# Tuning a nanobody against a DUF1844 protein

The target is a DUF1844 domain-containing protein from the PVC group of bacteria, possibly just one domain of it. The binding site spans two helical stretches and a loop, mixing hydrophobic surface with acidic side chains.

Target sequence: MPEASFSFFVTTLAMQATIALGDVPEPQTNKSQENLPQAKFIVDTLGMLQEKTKGNLTQEEAALIEGVLYELRMSYVQKTGGKK

Starting nanobody (VHH): QVQLQESGGGSVQAGGSLKLSCAASGRTFSEYAIGWFRQAPGQDREFVATIYPSGRTRYADSVKGRFTISRDNAKNTGYLQMNSLKPEDTAVYYCAAARLVFPRYLGLVEYWGQGTQVTVSS

The predicted pose of the binder on its target:
Amino acid sequence: MPEASFSFFVTTLAMQATIALGDVPEPQTNKSQENLPQAKFIVDTLGMLQEKTKGNLTQEEAALIEGVLYELRMSYVQKTGGKK
Amino acid sequence: QVQLQESGGGSVQAGGSLKLSCAASGRTFSEYAIGWFRQAPGQDREFVATIYPSGRTRYADSVKGRFTISRDNAKNTGYLQMNSLKPEDTAVYYCAAARLVFPRYLGLVEYWGQGTQVTVSS
């Protein structure tokens, strides 16, 4: 069991969002399906976490969640054909 | 477990082209994003491009419009077409496999290839 950390939690959510975006298949079924409402919920949750932790992250943690949000939001926008 | 082997590296004049291949052996490649990273002497390994199983692609700004990433899941192979090569593209190019590839965070890469040298002379 990996040690509990902000980075592990963020990457776990990021992985779940990537699956929900349909970019990577679900590990247990090996099937890809988009669930854009779930992807949006996870991305919004990460955004909320970034805001709630503002000023309380290491440089590495802040860079991680910033990079995760950037990539996931880009994918979400691409999947929805623009702004929602 | 996945093993990755790069090929297609070599020396080329500036303005030339090369096509790198990344062959995967072992388990299916289709569940992973394929990434390319590169490392020049004395530099950190930097992101070049990625393609997800969905076909979604992402490129570093320095290579946009010149490099094209692609994949052939039936052959368990990823490709990097490199056009309009510049001396600053000289590096060892590494194939990577991960569920998620971030340009500035390499800790999510699950498998690395051994690297292939690309040398671009002026």

All structures and outcomes here reflect how a structure prediction model sees the interface, and none is a laboratory measurement. Residues are numbered sequentially along each chain, without an antibody numbering scheme.

At the start, the nanobody's CDR2 reaches from the target loop at Asp23, Val24 and Pro25 across to helical Glu71 and Ser75. CDR3 lies on the target's helices, meeting Thr11, Ala14, Met15 and Thr18 on one and Leu64, Val68 and Glu71 on the other. Each round mutates the best design so far, the parent sequence, and is judged against it.

## Round 1: E31S/A33S/Y105V

With E31S/A33S/Y105V, predicted binding is greatly improved, and this becomes the parent sequence. In CDR1, Glu31 only grazes the target loop, whereas Ser31 settles against its Pro25 and Ser33 comes just within reach of its Val24. In CDR3, the bulky Tyr105 on target Leu64 gives way to a valine on target Gly67, where the lack of a side chain allows a close approach.

Binder Tyr52 also changes partners, leaving target Val24 for Thr18 and a hydrogen bond to Glu71, while binder Arg56 gains a hydrogen bond to target Gln78. Smaller side chains at 31 and 105 may let the nanobody seat better, and shedding a negative charge may suit this acidic site, but no single mutation can take the credit.

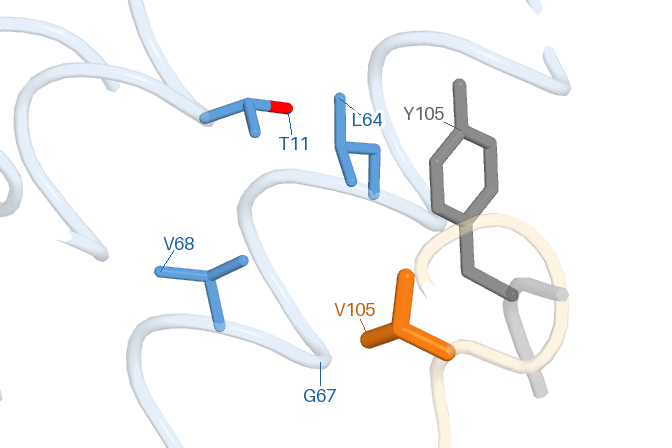
Y105V, with the old side chain in gray, the new one in orange, and target Thr11, Leu64, Gly67 and Val68 in blue. Each close-up shows one of several predicted models, with close polar atoms joined by dashes; the discussion ignores those that don't recur across predictions.

## Round 2: Y52E/R58E/R104M

The Y52E/R58E/R104M variant is a far poorer predicted binder. In the parent sequence, CDR2 residues Tyr52 and Arg58 hold target Glu71 through a hydrogen bond and a salt bridge, and Arg104 of CDR3 rests on target Tyr70. The variant cannot be placed reliably. Surrounding Glu71 with carboxylates should be repulsive, although losing Arg104 could matter as much.

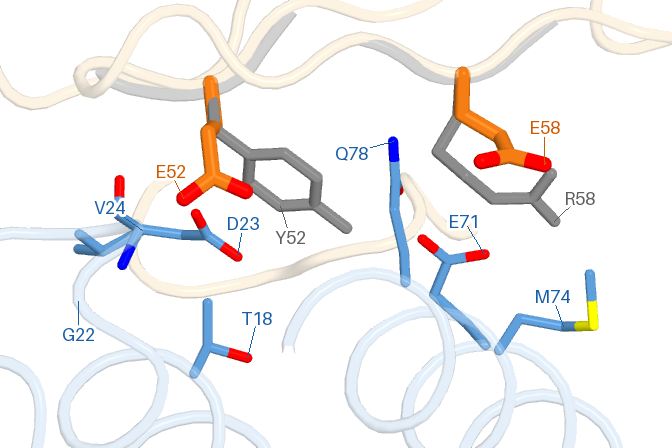
Y52E/R58E laid onto the parent's pose, near target Thr18, Asp23 and Glu71.

## Round 3: F102S

F102S is predicted to be strongly deleterious. This CDR3 phenylalanine lies against target Val68, Glu71 and Leu72, and serine trades that packing for a hydrogen bond to the backbone of target Gly67. The binder's neighboring contacts rearrange: Leu100 leaves target Ala14 and Met15 for Leu72, and Arg104 finds a salt bridge with target Glu66. The new polar contacts apparently cannot replace a ring covering hydrophobic surface.

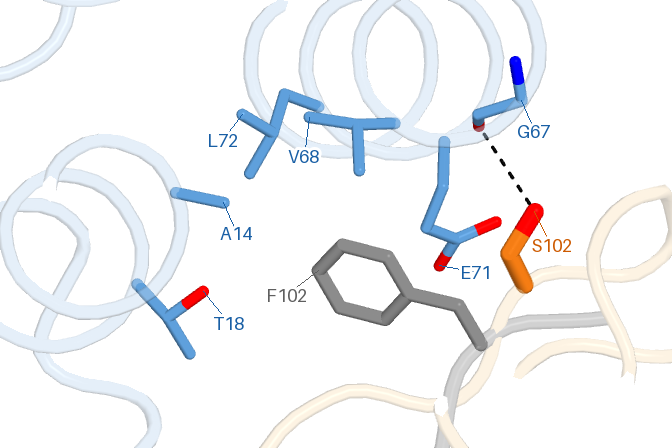
F102S among target Gly67, Val68, Glu71 and Leu72.

## Round 4: S31G/S33W/R104E

S31G/S33W/R104E sharply reduces predicted binding and leaves no trustworthy pose. In the parent sequence, the CDR1 serines sit by target Pro25 and Val24, and Arg104 lies on target Tyr70. Tryptophan may be too large beside the loop, and glutamate at 104 brings negative charge toward an acidic helix, but these effects cannot be separated.

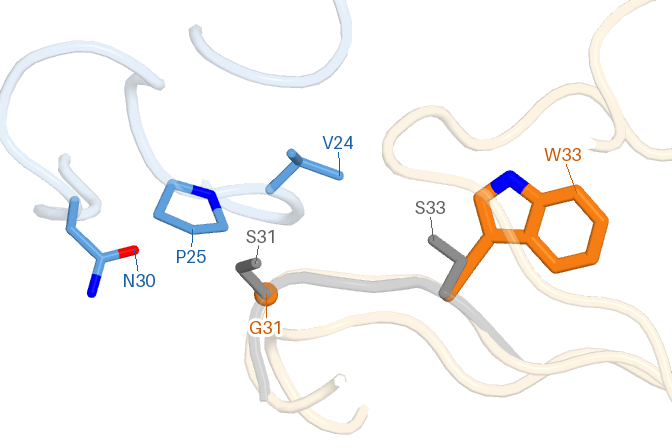
S31G/S33W superposed on the parent's pose, with target Val24, Pro25 and Asn30.

## Round 5: F102M

The F102M variant is predicted to bind much worse. Methionine reaches the same target residues as phenylalanine, namely Val68, Glu71 and Leu72, so the differences appear elsewhere. Binder Val105 and Leu108 pick up target Leu64, while binder Tyr52 loses target Thr18 and its hydrogen bond to Glu71, and Ser31 comes off target Pro25.

Together with the serine result, this suggests that hydrophobicity alone is insufficient at 102. The flat, rigid ring may set how the rest of the nanobody sits.

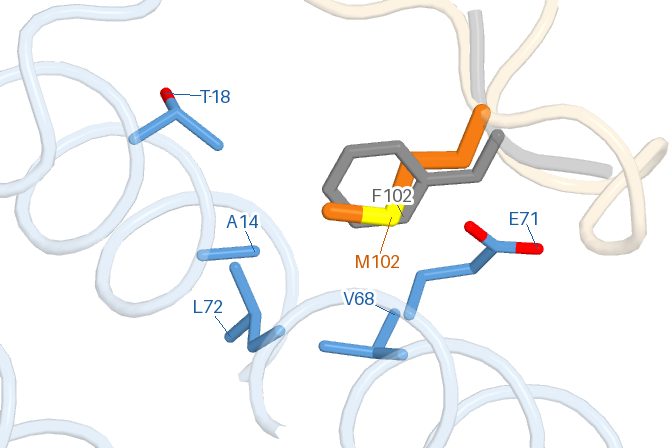
F102M with target Ala14, Thr18, Val68, Glu71 and Leu72.

## Round 6: S31Q/R58K/R99G

Predicted binding is greatly reduced by S31Q/R58K/R99G, and the nanobody's placement becomes uncertain. The mutations touch every CDR, replacing Ser31 on target Pro25, Arg58 on target Glu71 and Arg99 on target Met15. Lysine keeps the charge at 58 but lacks arginine's broad hydrogen-bonding group, and glycine at 99 removes packing and may loosen CDR3. Any of the three could contribute.

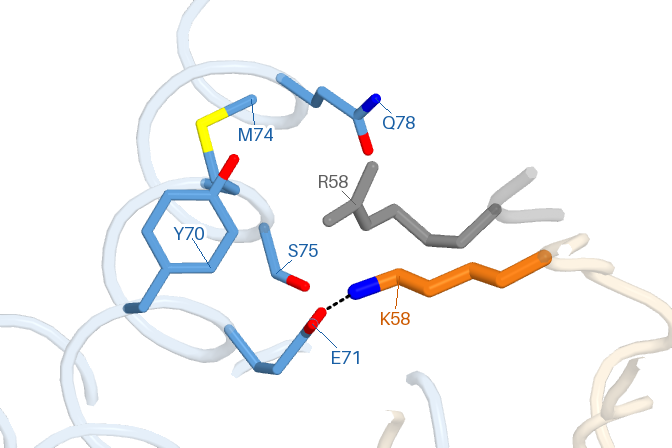
R58K beside target Tyr70, Glu71, Met74, Ser75 and Gln78.

## Round 7: T57I

T57I leaves predicted binding essentially unchanged and is not carried forward. Threonine and isoleucine at this CDR2 position both merely brush target Gln78, which probably explains why the side chain's polarity matters so little. Binder Arg99 gains a hydrogen bond to the backbone of target Pro25, with no evident benefit.

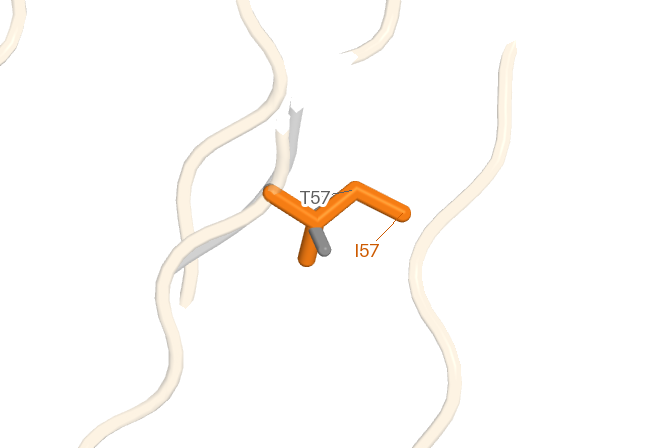
T57I, with no target residue close enough to be drawn.

## Round 8: S54Q/R56S/R58K

S54Q/R56S/R58K makes a much poorer predicted binder. In the parent's CDR2, Ser54 hydrogen-bonds to target Asp23, Arg56 forms a salt bridge with that aspartate and hydrogen bonds to target Ser75 and Gln78, and Arg58 pairs with target Glu71.

In the variant the pose shifts. Gln54 lies against target Pro25 and Asn30, neither Ser56 nor Lys58 holds a lasting contact, and binder Arg104 takes over the salt bridge to Glu71. The likely cost is the dismantling of a polar network that grips the target's loop and helix together.

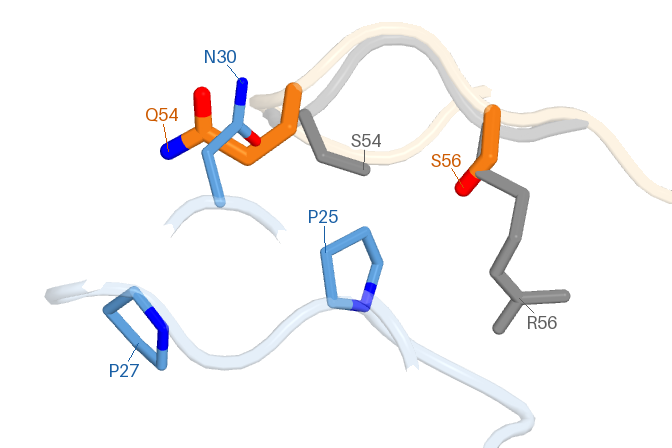
S54Q/R56S with the parent laid onto the new pose, near target Pro25, Pro27 and Asn30.

## Round 9: R99Y

R99Y is predicted to be about neutral, so the parent sequence keeps its arginine. Both side chains at this CDR3 position lean on target Met15, and tyrosine also reaches target Val24. The positive charge therefore looks dispensable, with either arginine's aliphatic stem or an aromatic ring able to cover the methionine.

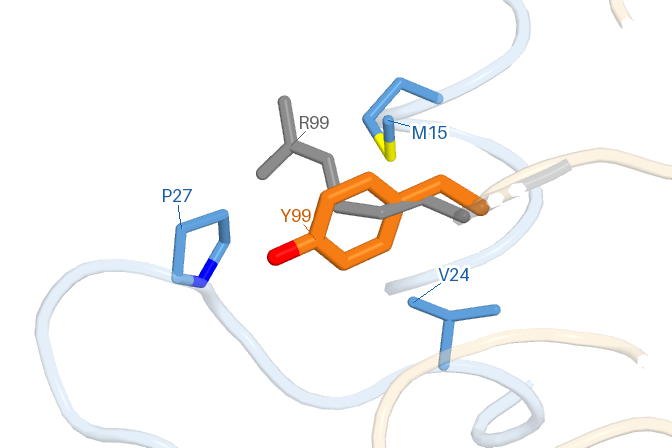
R99Y alongside target Met15, Val24 and Pro27.

## Round 10: S54G

With S54G, the nanobody is predicted to bind far worse. Ser54 in CDR2 fits against target Asp23, bonding through both its hydroxyl and its backbone. Glycine could in principle keep the backbone bond, yet the pose moves and it only skims target Pro25. Binder Tyr52 also loses target Thr18 and its hydrogen bond to Glu71.

The serine seems to fix CDR2 in register with the target loop. That would also fit the shift in round 8, where glutamine is among the replacements.

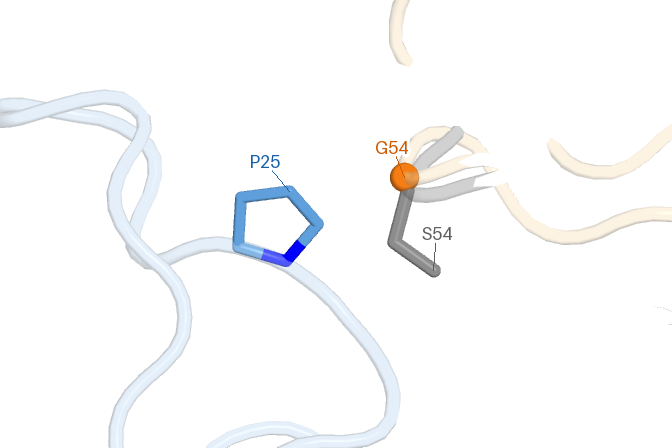
S54G near target Pro25, with the parent superposed on the new pose.

## Round 11: L100G/R104L/L108I

The CDR3 combination L100G/R104L/L108I is predicted to be highly deleterious, and no dependable complex emerges. In the parent sequence, Leu100 covers target Ala14, Met15 and Thr18, Arg104 meets target Tyr70, and Leu108 meets target Thr11. Glycine at 100 would leave a largely nonpolar patch bare, a plausible penalty that cannot be disentangled from the other mutations.

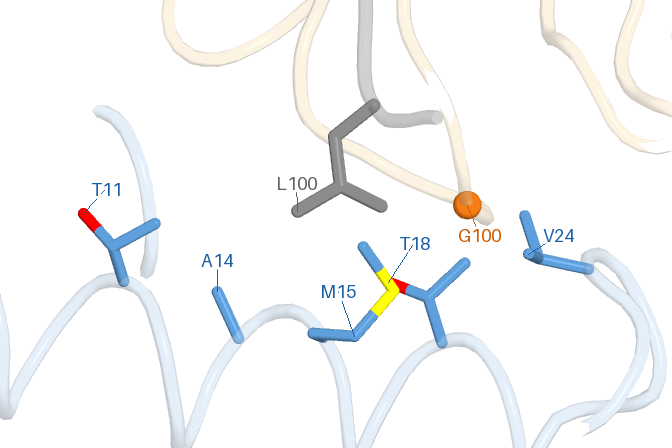
L100G laid onto the parent's pose, with target Ala14, Met15 and Thr18.

## Round 12: R104I

R104I greatly reduces predicted binding. Arg104 in CDR3 lies against target Tyr70, and with isoleucine there the nanobody has no well-defined pose. That modest contact does not fully explain so large an effect. Arginine's reach and charge may suit an aromatic ring on an acidic helix, or a β-branched residue may distort CDR3. Either way, losing Arg104 could also account for much of rounds 2, 4 and 11.

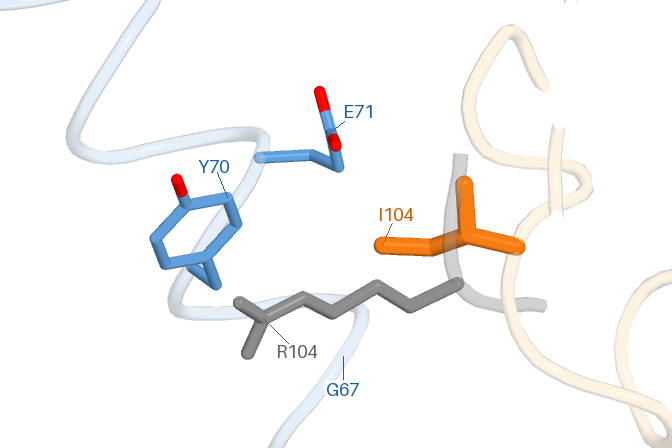
R104I with target Gly67, Tyr70 and Glu71.

## Round 13: S33G/R56Y/R58L

The S33G/R56Y/R58L variant is predicted to bind much worse and cannot be positioned with confidence. Ser33 in CDR1 has only a glancing contact with target Val24, whereas the CDR2 arginines pair with target Asp23 and Glu71. Tyrosine and leucine supply bulk without charge, so the missing salt bridges are the likeliest cause, though neither is tested alone.

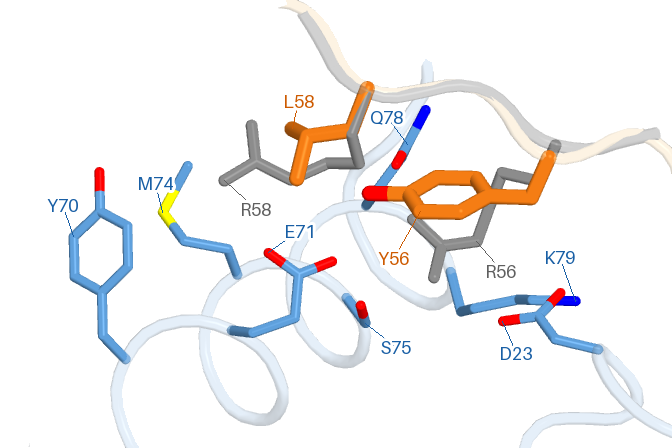
R56Y/R58L overlaid on the parent's pose, with target Asp23, Glu71, Ser75 and Gln78.

## Round 14: Y52H

Y52H yields a far poorer predicted binder. Tyr52 in CDR2 spans the site, touching target Thr18 and Asp23 while hydrogen-bonding to Glu71. Histidine instead sits on target Val24 in a shifted pose, and binder Pro53 and Ser31 lose their packing against the target loop. Although aromatic and polar, histidine is probably too short to link the loop and both helices.

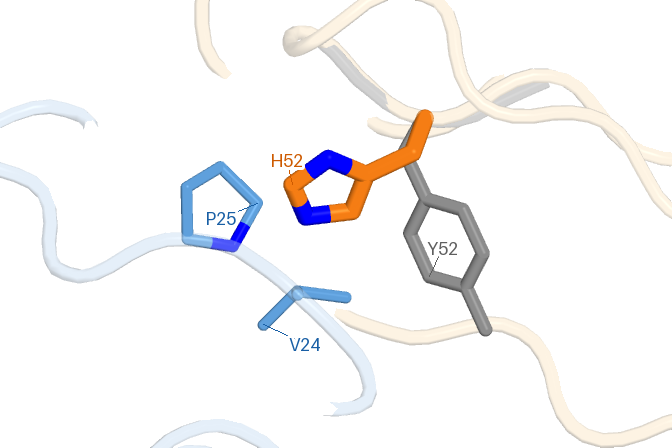
Y52H with the parent laid onto the new pose, beside target Val24 and Pro25.

## Round 15: L100D/R104S/L108Y

For L100D/R104S/L108Y, predicted binding is severely reduced, with no reliable pose to inspect. Aspartate would put a charge where CDR3 covers target Ala14, Met15 and Thr18, and burying an unpaired charge is costly. Serine is unlikely to reach target Tyr70 as arginine does, and tyrosine adds bulk near target Thr11. Their individual shares are unknown.

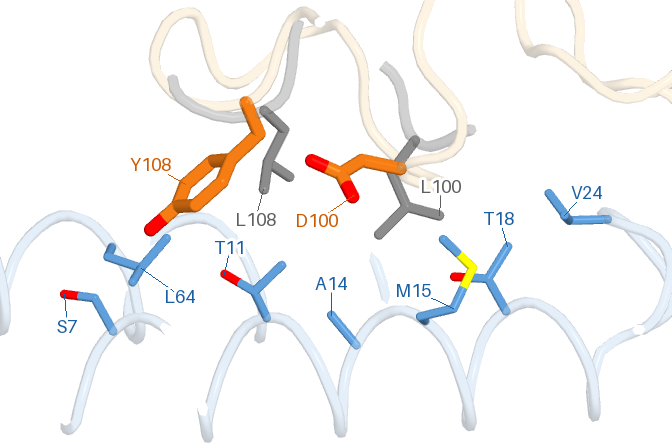
L100D/L108Y superposed on the parent's pose, with target Thr11, Ala14, Met15, Thr18 and Leu64.

## Round 16: P103A

P103A is predicted to be beneficial and joins the parent sequence. Pro103 in CDR3 simply rests against target Glu71, whereas Ala103 hydrogen-bonds to it through the backbone. Proline has no amide hydrogen, so replacing it frees a donor beside the carboxylate, which probably explains the gain. Neighboring binder Phe102 also extends its packing to target Ala14.

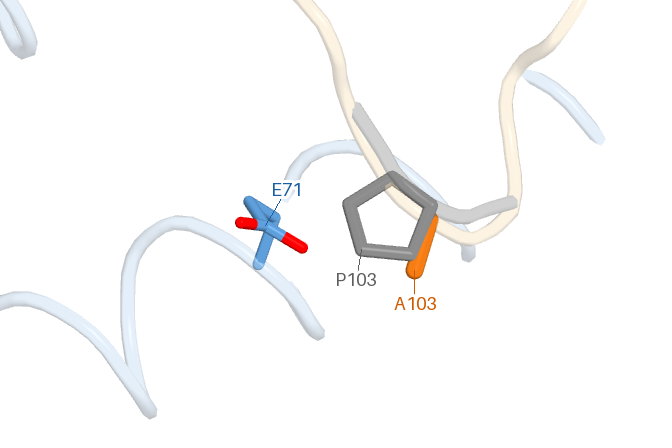
P103A next to target Glu71.

## Round 17: L108P

Adding L108P gives a much poorer predicted binder than the new parent sequence. Leu108 in CDR3 hardly touches target Thr11, and proline makes similarly faint contact with target Met15. Elsewhere, binder Arg104 leaves target Tyr70, Val105 moves from target Gly67 to Leu64, and Tyr52 loses its hydrogen bond to target Glu71. The damage is probably indirect, with proline's constrained backbone reshaping CDR3.

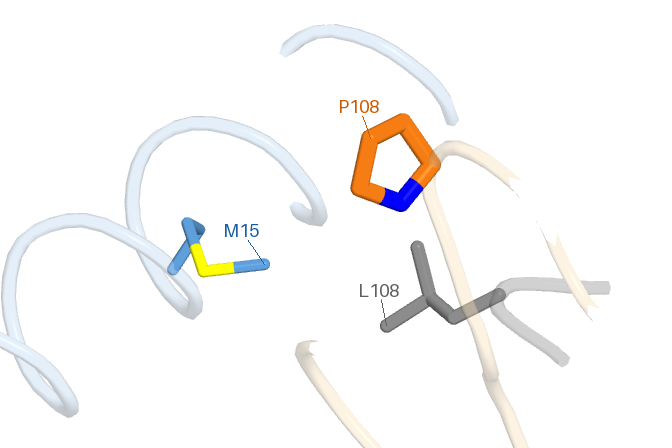
L108P near target Met15, with the parent overlaid on the new pose.

## Round 18: S31R/Y52F/F102I

S31R/Y52F/F102I is predicted to be strongly deleterious, and the pose is unresolved. Phenylalanine at binder position 52 lacks the hydroxyl that bonds to target Glu71. Isoleucine at 102 removes the ring lying among target Ala14, Val68, Glu71 and Leu72, and arginine at 31 may crowd target Pro25. The first two echo earlier single mutations, but this round isolates none of them.

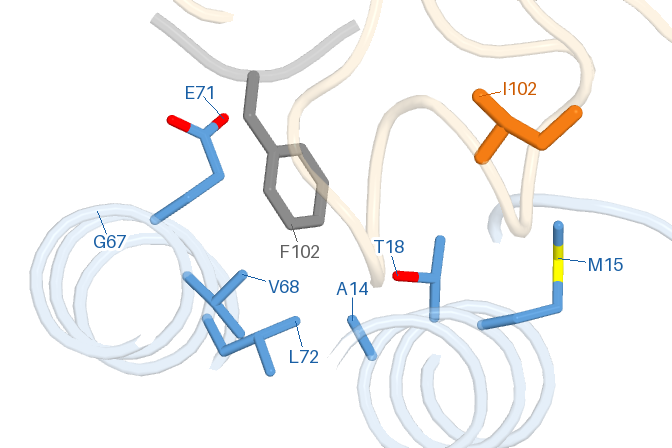
F102I laid onto the parent's pose, among target Ala14, Val68, Glu71 and Leu72.

## The resulting design

The best design carries E31S/A33S/P103A/Y105V, from rounds 1 and 16. It is predicted to bind far better than the starting nanobody, with a confidently modelled interface.

Final sequence: QVQLQESGGGSVQAGGSLKLSCAASGRTFSSYSIGWFRQAPGQDREFVATIYPSGRTRYADSVKGRFTISRDNAKNTGYLQMNSLKPEDTAVYYCAAARLVFARVLGLVEYWGQGTQVTVSS

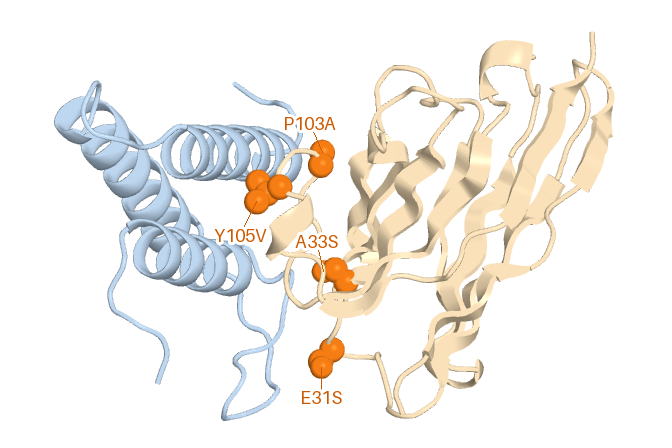
The whole final complex, with the target in pale blue, the binder in pale orange and the E31S/A33S/P103A/Y105V side chains as orange spheres.

## What this target wants from a binder

The predictions favor a binder that surrounds target Asp23 and Glu71 with hydrogen-bond donors and positive charge. Binder Ser54 and Arg56 serve Asp23, while Tyr52, Arg58 and a free backbone amide at 103 serve Glu71. Single mutations support the choices at 52, 54 and 103, whereas the case for these two arginines rests on contacts and combined mutations.

On the helices, the predictions favor phenylalanine at binder position 102, arginine at 104 against target Tyr70 and, less certainly, leucine at 100. Serines at 31 and 33 and valine at 105 are favored as a set. There is some freedom at binder positions 57 and 99, which accept isoleucine and tyrosine respectively.

The changes to avoid are shortening Tyr52, removing the Ser54 side chain, replacing the Phe102 ring even with methionine, giving up Arg104 and putting proline at 108. New acidic residues facing this site also look unfavorable, although they appear only alongside other mutations.